# A nanobody against a C-type lectin domain

A glutamine near the end of a helix lay at the centre of this site, hydrogen-bonded to the nanobody's backbone. The target was a C-type lectin domain-containing protein from Unidentata. All structures and binding outcomes here were computed predictions, with no affinity measurements behind them.

Target sequence: MGTAAYIIVALSFFGHWSGSPSAAAEDSIEGPSSPCPTDWLFYEGSCYGYFSDRKCWKEAEEECQQQGSHLASILTKKECCRLRRYLSRFRPDGDVWIGLHNIAKTPGSTSWQWSDGLIADHTQWSTGQPNNHGKTGEWCVELWRTTGFRKWNDELCSRKNSYVCKYEAEMSAAENDCE

Starting nanobody: QVQLQESGGGLVQPGSSLRLSCAASGFSFYRSAMHWVRQAPGKGPEWVSIIFAITGRKNYATSVKGRFSISRDNPSKTLYLQMNSLRPEDSAVYYCARNRGGYFDPNNVEELFAYRGQGTQVTVSS

Modelled complex:
Amino acid sequence: MGTAAYIIVALSFFGHWSGSPSAAAEDSIEGPSSPCPTDWLFYEGSCYGYFSDRKCWKEAEEECQQQGSHLASILTKKECCRLRRYLSRFRPDGDVWIGLHNIAKTPGSTSWQWSDGLIADHTQWSTGQPNNHGKTGEWCVELWRTTGFRKWNDELCSRKNSYVCKYEAEMSAAENDCE
Amino acid sequence: QVQLQESGGGLVQPGSSLRLSCAASGFSFYRSAMHWVRQAPGKGPEWVSIIFAITGRKNYATSVKGRFSISRDNPSKTLYLQMNSLRPEDSAVYYCARNRGGYFDPNNVEELFAYRGQGTQVTVSS
């Protein structure tokens, strides 16, 4: 019963998507036809990339912009679910920056916005979060590792975390053509 | 410490091609978006093209789209601009520039000028 050999052989075929039936691609891995760079997640028209070097929030956003992207927005629960599964492959050892940050100018106010300019009407705060409203300082949002990256926390933007970048894939270039 | 050295310019006839090179050192080339900017005599600087870090995505000014092609070679830390179908209005000093950080605004090209090399002259005339 060559079950172990079968699994190994199936994994060795994983990179050859030339019309052959894939017998044993890992169930959680998308196929190889992606408009995104190697090892980036493609989900609903967007590409996501994880970066393990730790940066303060502003530096992380600037690093994403060097790649034509922003720190990732998360607009739905399904997007968060898919993103956290992607992140788990890298086994981050800390929290992970996302693009939500507080832009309020008045002490005691909060105005959460995504760095990519998308509307921030979906949130997944952990219990008791955000807990820094009403304090002065710059507050930024991280995926909390202890929740398996399911839930969000507000944190000082100066904290250094790994981060995730997001951009719209080239297949969505029709929106860019209008500019 | 950041050093950018452009080369490959020259005097050519309309319709000709040139390939510019930019040798980079003193920063993480692999992690930096890179630009070409040009400046004609008596005019302000004009953004030409960007190639993004890692993803390799590219964009061009409308005046050069379809004729110019930007590329990079990360192992040699070299940026290139292939210029085809050259026109007299392409005559300028061409500079490579490192993206400063933050989002690039093509309408505010002066930030890029602070991070440029010495330039290479391209002259297109009959």

Residues were numbered sequentially along each chain, making that glutamine target Gln66. Each step made one change to the parent sequence, the best design up to that point.

## CDR3 and the flank of CDR2

The first step changed binder glycine 102 to aspartate in CDR3, where the glycine had only grazed target Glu62 and Gln65. The variant was predicted to engage the target about as strongly as the parent sequence and was not kept. Asp102 hydrogen-bonded to Gln65 through its backbone and lay against Glu62, whose like charge may have cancelled any gain.

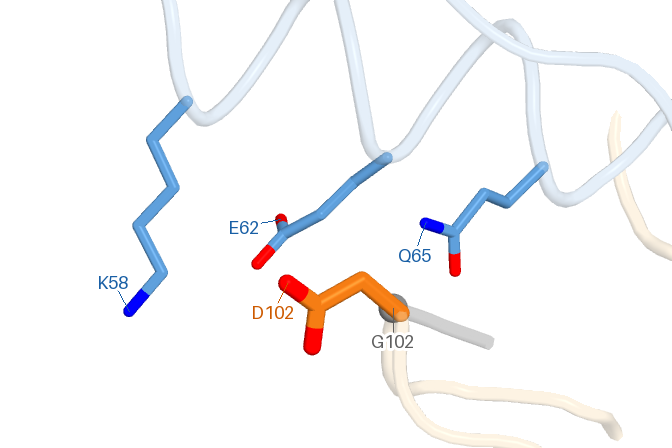
Glycine 102 to aspartate, with the old residue gray, the new one orange, and target Lys58, Glu62 and Gln65 blue. Throughout, dashed lines are the polar contacts of just the one model drawn; the text follows the consensus of the predictions, so the two can differ.

Changing arginine 57 to leucine replaced a CDR2 residue that rested on target Tyr167 and hydrogen-bonded to the backbone of target Gly68. Carrying leucine, the nanobody was predicted to be a stronger binder and became the parent sequence. Leu57 lost the bond but touched both residues, suggesting that a medium-sized, uncharged side chain suited this spot.

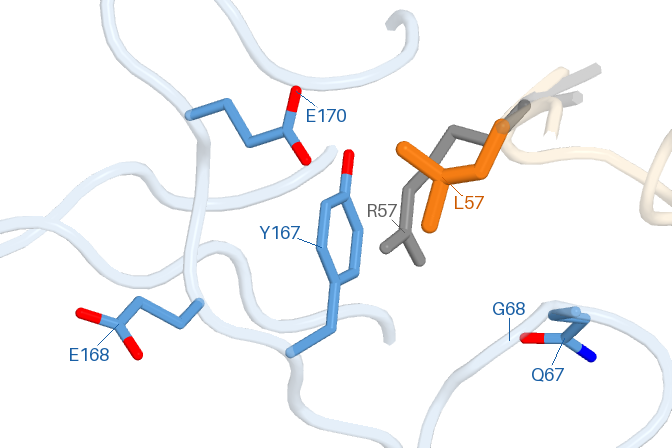
Arginine 57 to leucine, with target Gln67, Gly68, Tyr167, Glu168 and Glu170.

In CDR3, asparagine 99 to glutamine lengthened a residue whose backbone hydrogen-bonded to target Gln66. The swap was expected to strengthen binding and was carried forward. Gln99 made the same bond, so the contacts did not explain the gain.

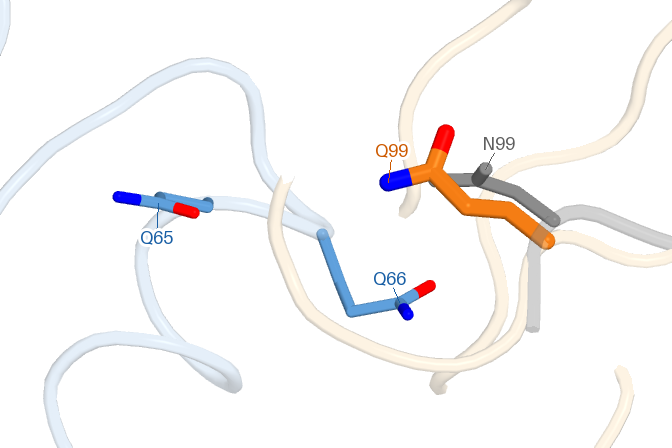
Asparagine 99 to glutamine, with target Gln65 and Gln66.

## CDR1 and CDR2 around the helix end

Phenylalanine 52 to glutamate replaced a CDR2 ring that lay across target Gln66, Gln67 and Gly68. This variant was computed to engage the target far less strongly than the parent sequence. It could not be placed reliably, perhaps because a charged group was a poor substitute for a broad nonpolar face.

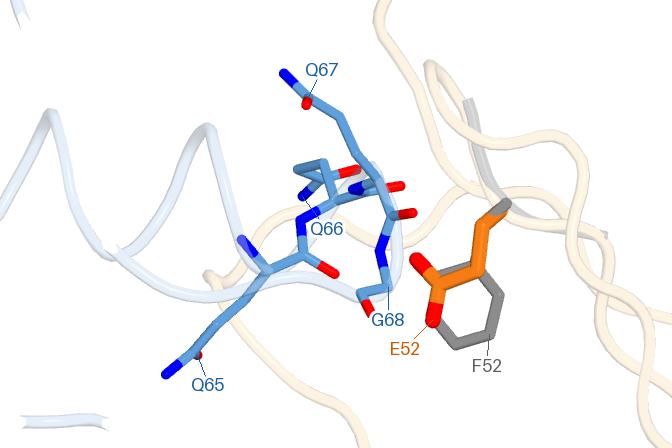
Phenylalanine 52 to glutamate, overlaid on the parent's pose, with target Gln65 through Gly68.

The next step changed binder leucine 57 to glutamate, where the leucine had leaned on target Tyr167. With glutamate, the nanobody was predicted to be a far weaker binder than the parent sequence. No dependable pose emerged; lost nonpolar contact and repulsion from nearby target Glu170 were plausible causes.

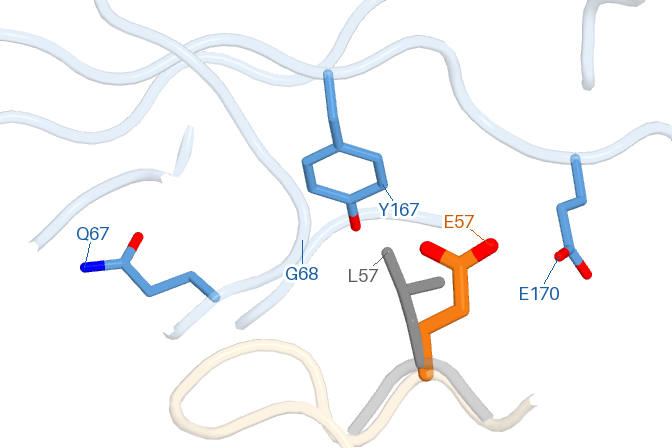
Leucine 57 to glutamate, overlaid on the parent's pose, with target Gln67, Gly68, Tyr167 and Glu170.

In CDR1, arginine 31 to leucine replaced a residue salt-bridged to target Asp53 and Glu63. Swapping in leucine left predicted binding about equal, and the parent sequence stayed. Leu31 met target Tyr6 instead, so either this contact compensated or the salt bridges had contributed little.

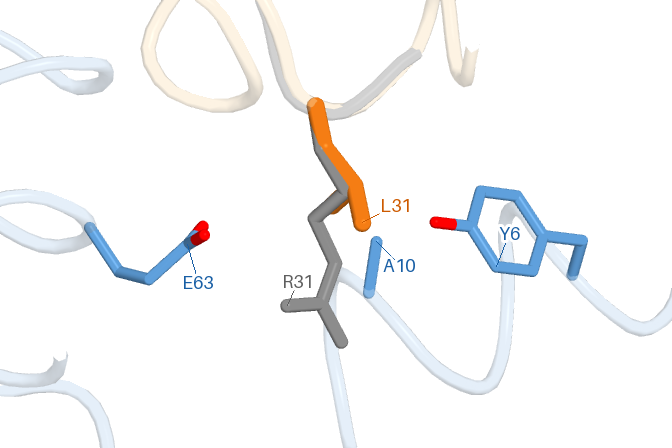
Arginine 31 to leucine, with the parent overlaid on the new pose beside target Tyr6, Ala10 and Glu63.

Phenylalanine 52 to asparagine put a neutral amide where the binder's ring had covered target Gln66 through Gly68. The variant was modelled as engaging the target far less strongly than the parent sequence. Its placement was uncertain, but the result suggested that the missing ring mattered even without added charge.

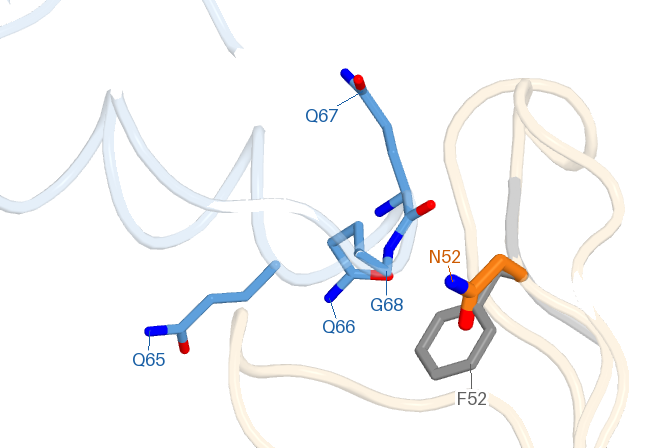
Phenylalanine 52 to asparagine, overlaid on the parent's pose, with target Gln65 through Gly68.

Alanine 53 to histidine enlarged a CDR2 residue joined to target Gln66 by a hydrogen bond between their backbones. Carrying histidine, the nanobody was expected to be a weaker binder than the parent sequence. The pose shifted: His53 lost that bond and only brushed target Gln67, although the backbones of binder Arg31 and Ile54 gained bonds to Gln67. The ring was probably too bulky for such a close approach.

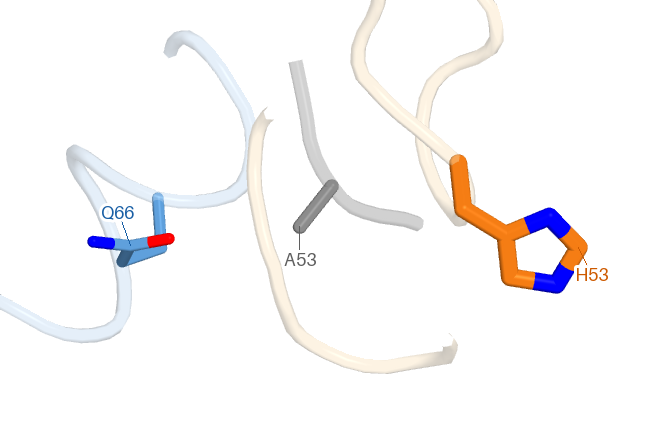
Alanine 53 to histidine, with target Gln66.

Phenylalanine 52 to threonine placed a short, branched side chain at the binder's contact with target Gln66 through Gly68. The exchange left predicted binding far below that of the parent sequence. No trustworthy pose was found, and threonine was presumably too small to cover the same surface.

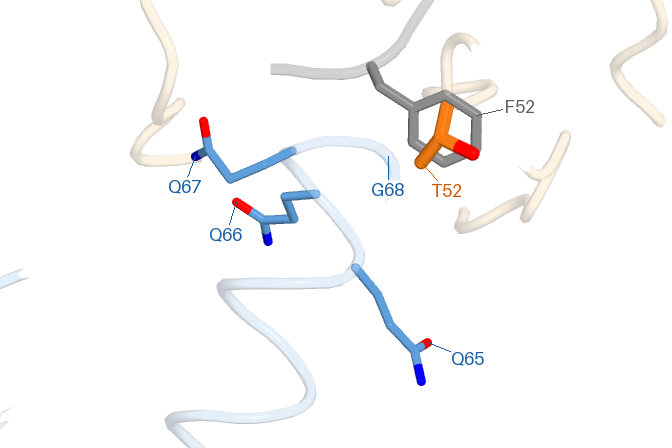
Phenylalanine 52 to threonine, with target Gln65 through Gly68.

Alanine 33 to proline altered a CDR1 residue that sat against target Gln66 and hydrogen-bonded to it through the backbone. The variant was predicted to engage the target far less strongly than the parent sequence. It had no reliable pose. Proline lacks a backbone amide hydrogen and may have broken that bond or distorted the loop.

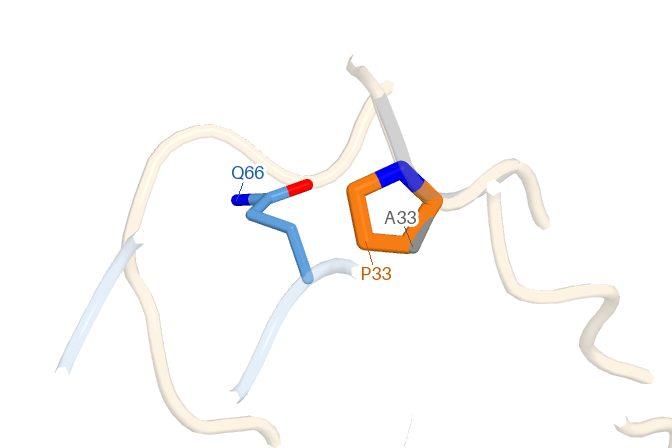
Alanine 33 to proline, overlaid on the parent's pose, with target Gln66.

## The edge at target Tyr167

Leucine 57 to histidine introduced a ring where the binder touched target Tyr167. With histidine, the nanobody was computed to be a far weaker binder than the parent sequence. His57 hydrogen-bonded to target Glu170, but the pose moved, parting binder Phe52 from target Gln66 and binder Thr55 from target Trp40. The new bond apparently did not repay those losses.

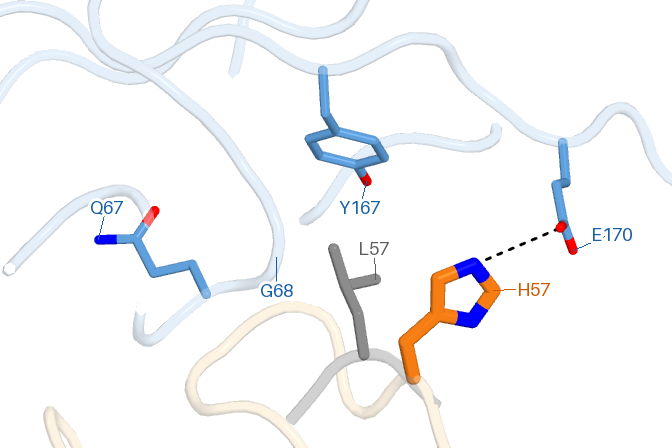
Leucine 57 to histidine, with target Gln67, Gly68, Tyr167 and Glu170.

Leucine 57 to glutamine put a flexible amide at the same contact with target Tyr167. The swap was expected to leave the nanobody about as good a binder, and the parent sequence kept leucine. Gln57 still rested on Tyr167 and hydrogen-bonded to the backbones of target Gln67 and Gly68, possibly offsetting the cost of burying a polar group.

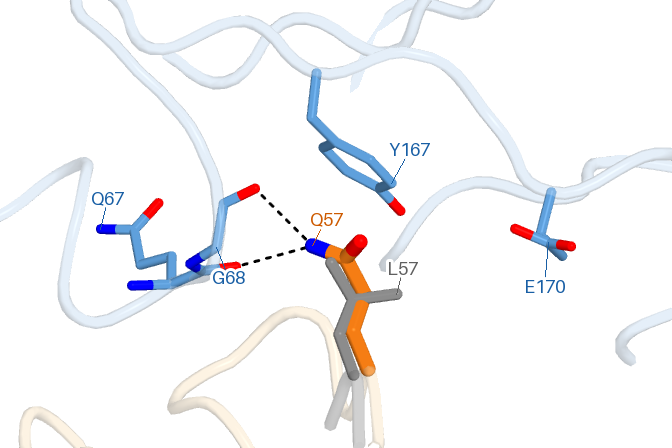
Leucine 57 to glutamine, with target Gln67, Gly68, Tyr167 and Glu170.

## The small residues facing target Gln66

Alanine 53 to glycine removed a methyl group where the binder's backbone bonded to that of target Gln66. The variant was predicted to engage the target more strongly and became the parent sequence. Gly53 kept the bond, while binder Arg31 gained contact with target Phe51, a hydrogen bond to target Tyr163 and another, from its backbone, to target Gln67. Less bulk or more flexibility may have let the loops settle closer.

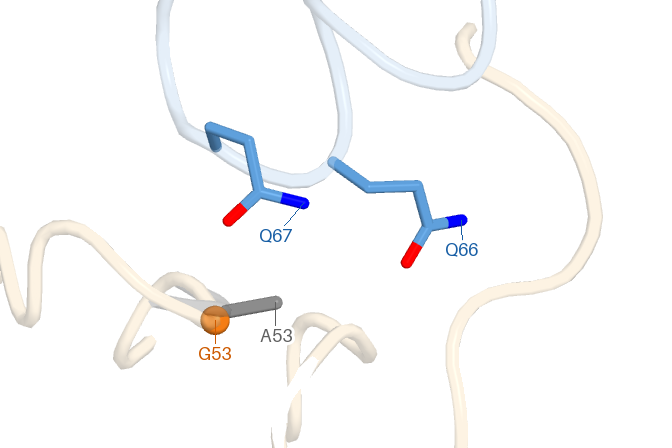
Alanine 53 to glycine, with target Gln66 and Gln67.

Alanine 33 to serine added a hydroxyl where the binder nestled against target Gln66 and bonded to it through the backbone. Carrying serine, the nanobody was modelled as a weaker binder than the parent sequence. Ser33 kept that bond and added one to the Gln66 backbone, but neither it nor binder Phe52 still packed against Gln66. The hydroxyl probably disturbed a snug fit.

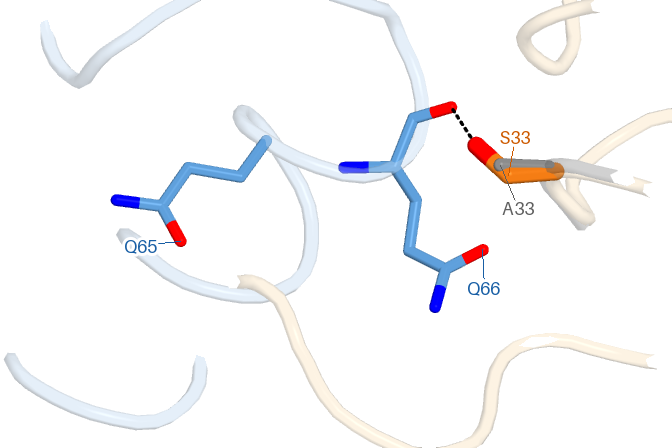
Alanine 33 to serine, with target Gln65 and Gln66.

Serine 32 to glutamate altered a CDR1 residue that scarcely reached target Gln66. Swapping in glutamate left predicted binding weaker than that of the parent sequence. Glu32 touched Gln66 just as lightly, so the contacts offered no explanation.

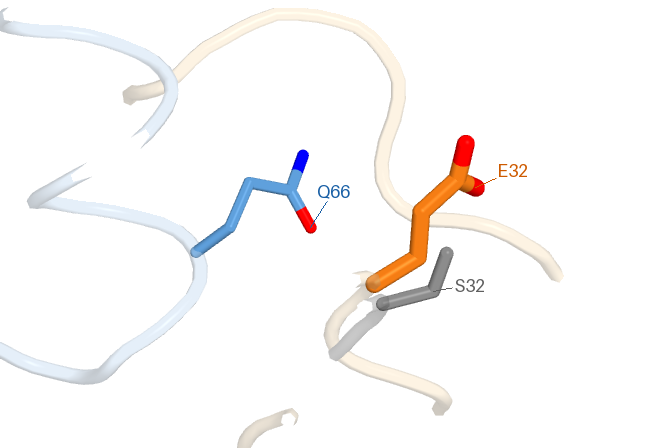
Serine 32 to glutamate, with target Gln66.

## The whole interface

The best design combined arginine 57 to leucine, asparagine 99 to glutamine and alanine 53 to glycine. It was predicted to bind far better than the starting nanobody, with a confidently modelled interface.

Final nanobody: QVQLQESGGGLVQPGSSLRLSCAASGFSFYRSAMHWVRQAPGKGPEWVSIIFGITGLKNYATSVKGRFSISRDNPSKTLYLQMNSLRPEDSAVYYCARQRGGYFDPNNVEELFAYRGQGTQVTVSS

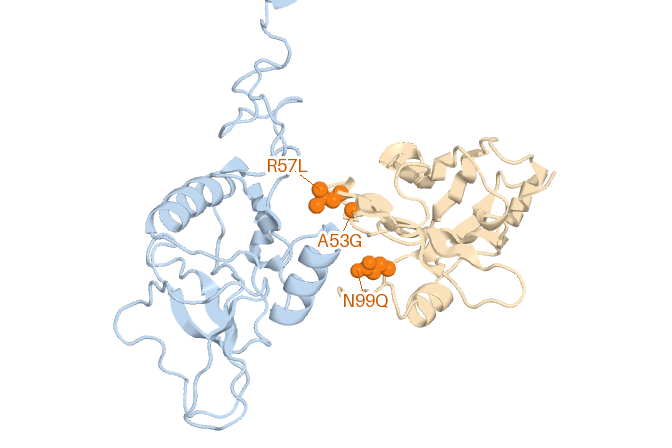
The final complex, with the target pale blue, the binder pale orange and side chains differing from the start as orange spheres.

The predictions favored a binder that held target Gln66 with backbone hydrogen bonds from Ala33, Gly53, Gln99 and Gly101. Alongside, binder Ile54 and Thr55, which were never varied, covered target Pro37, Trp40 and Gln67. Binder Arg31 paired with target Asp53 and Glu63, though leucine had served about as well in an earlier parent sequence.

Among the binder side chains tried, the predictions preferred phenylalanine's broad ring at 52, small residues at 33 (alanine) and 53 (glycine), glutamine at 99, and uncharged leucine or glutamine at 57 against target Tyr167. They argued against smaller polar residues at 52, bulk at 53, proline or serine at 33, glutamate at 32, and histidine or a charged residue at 57.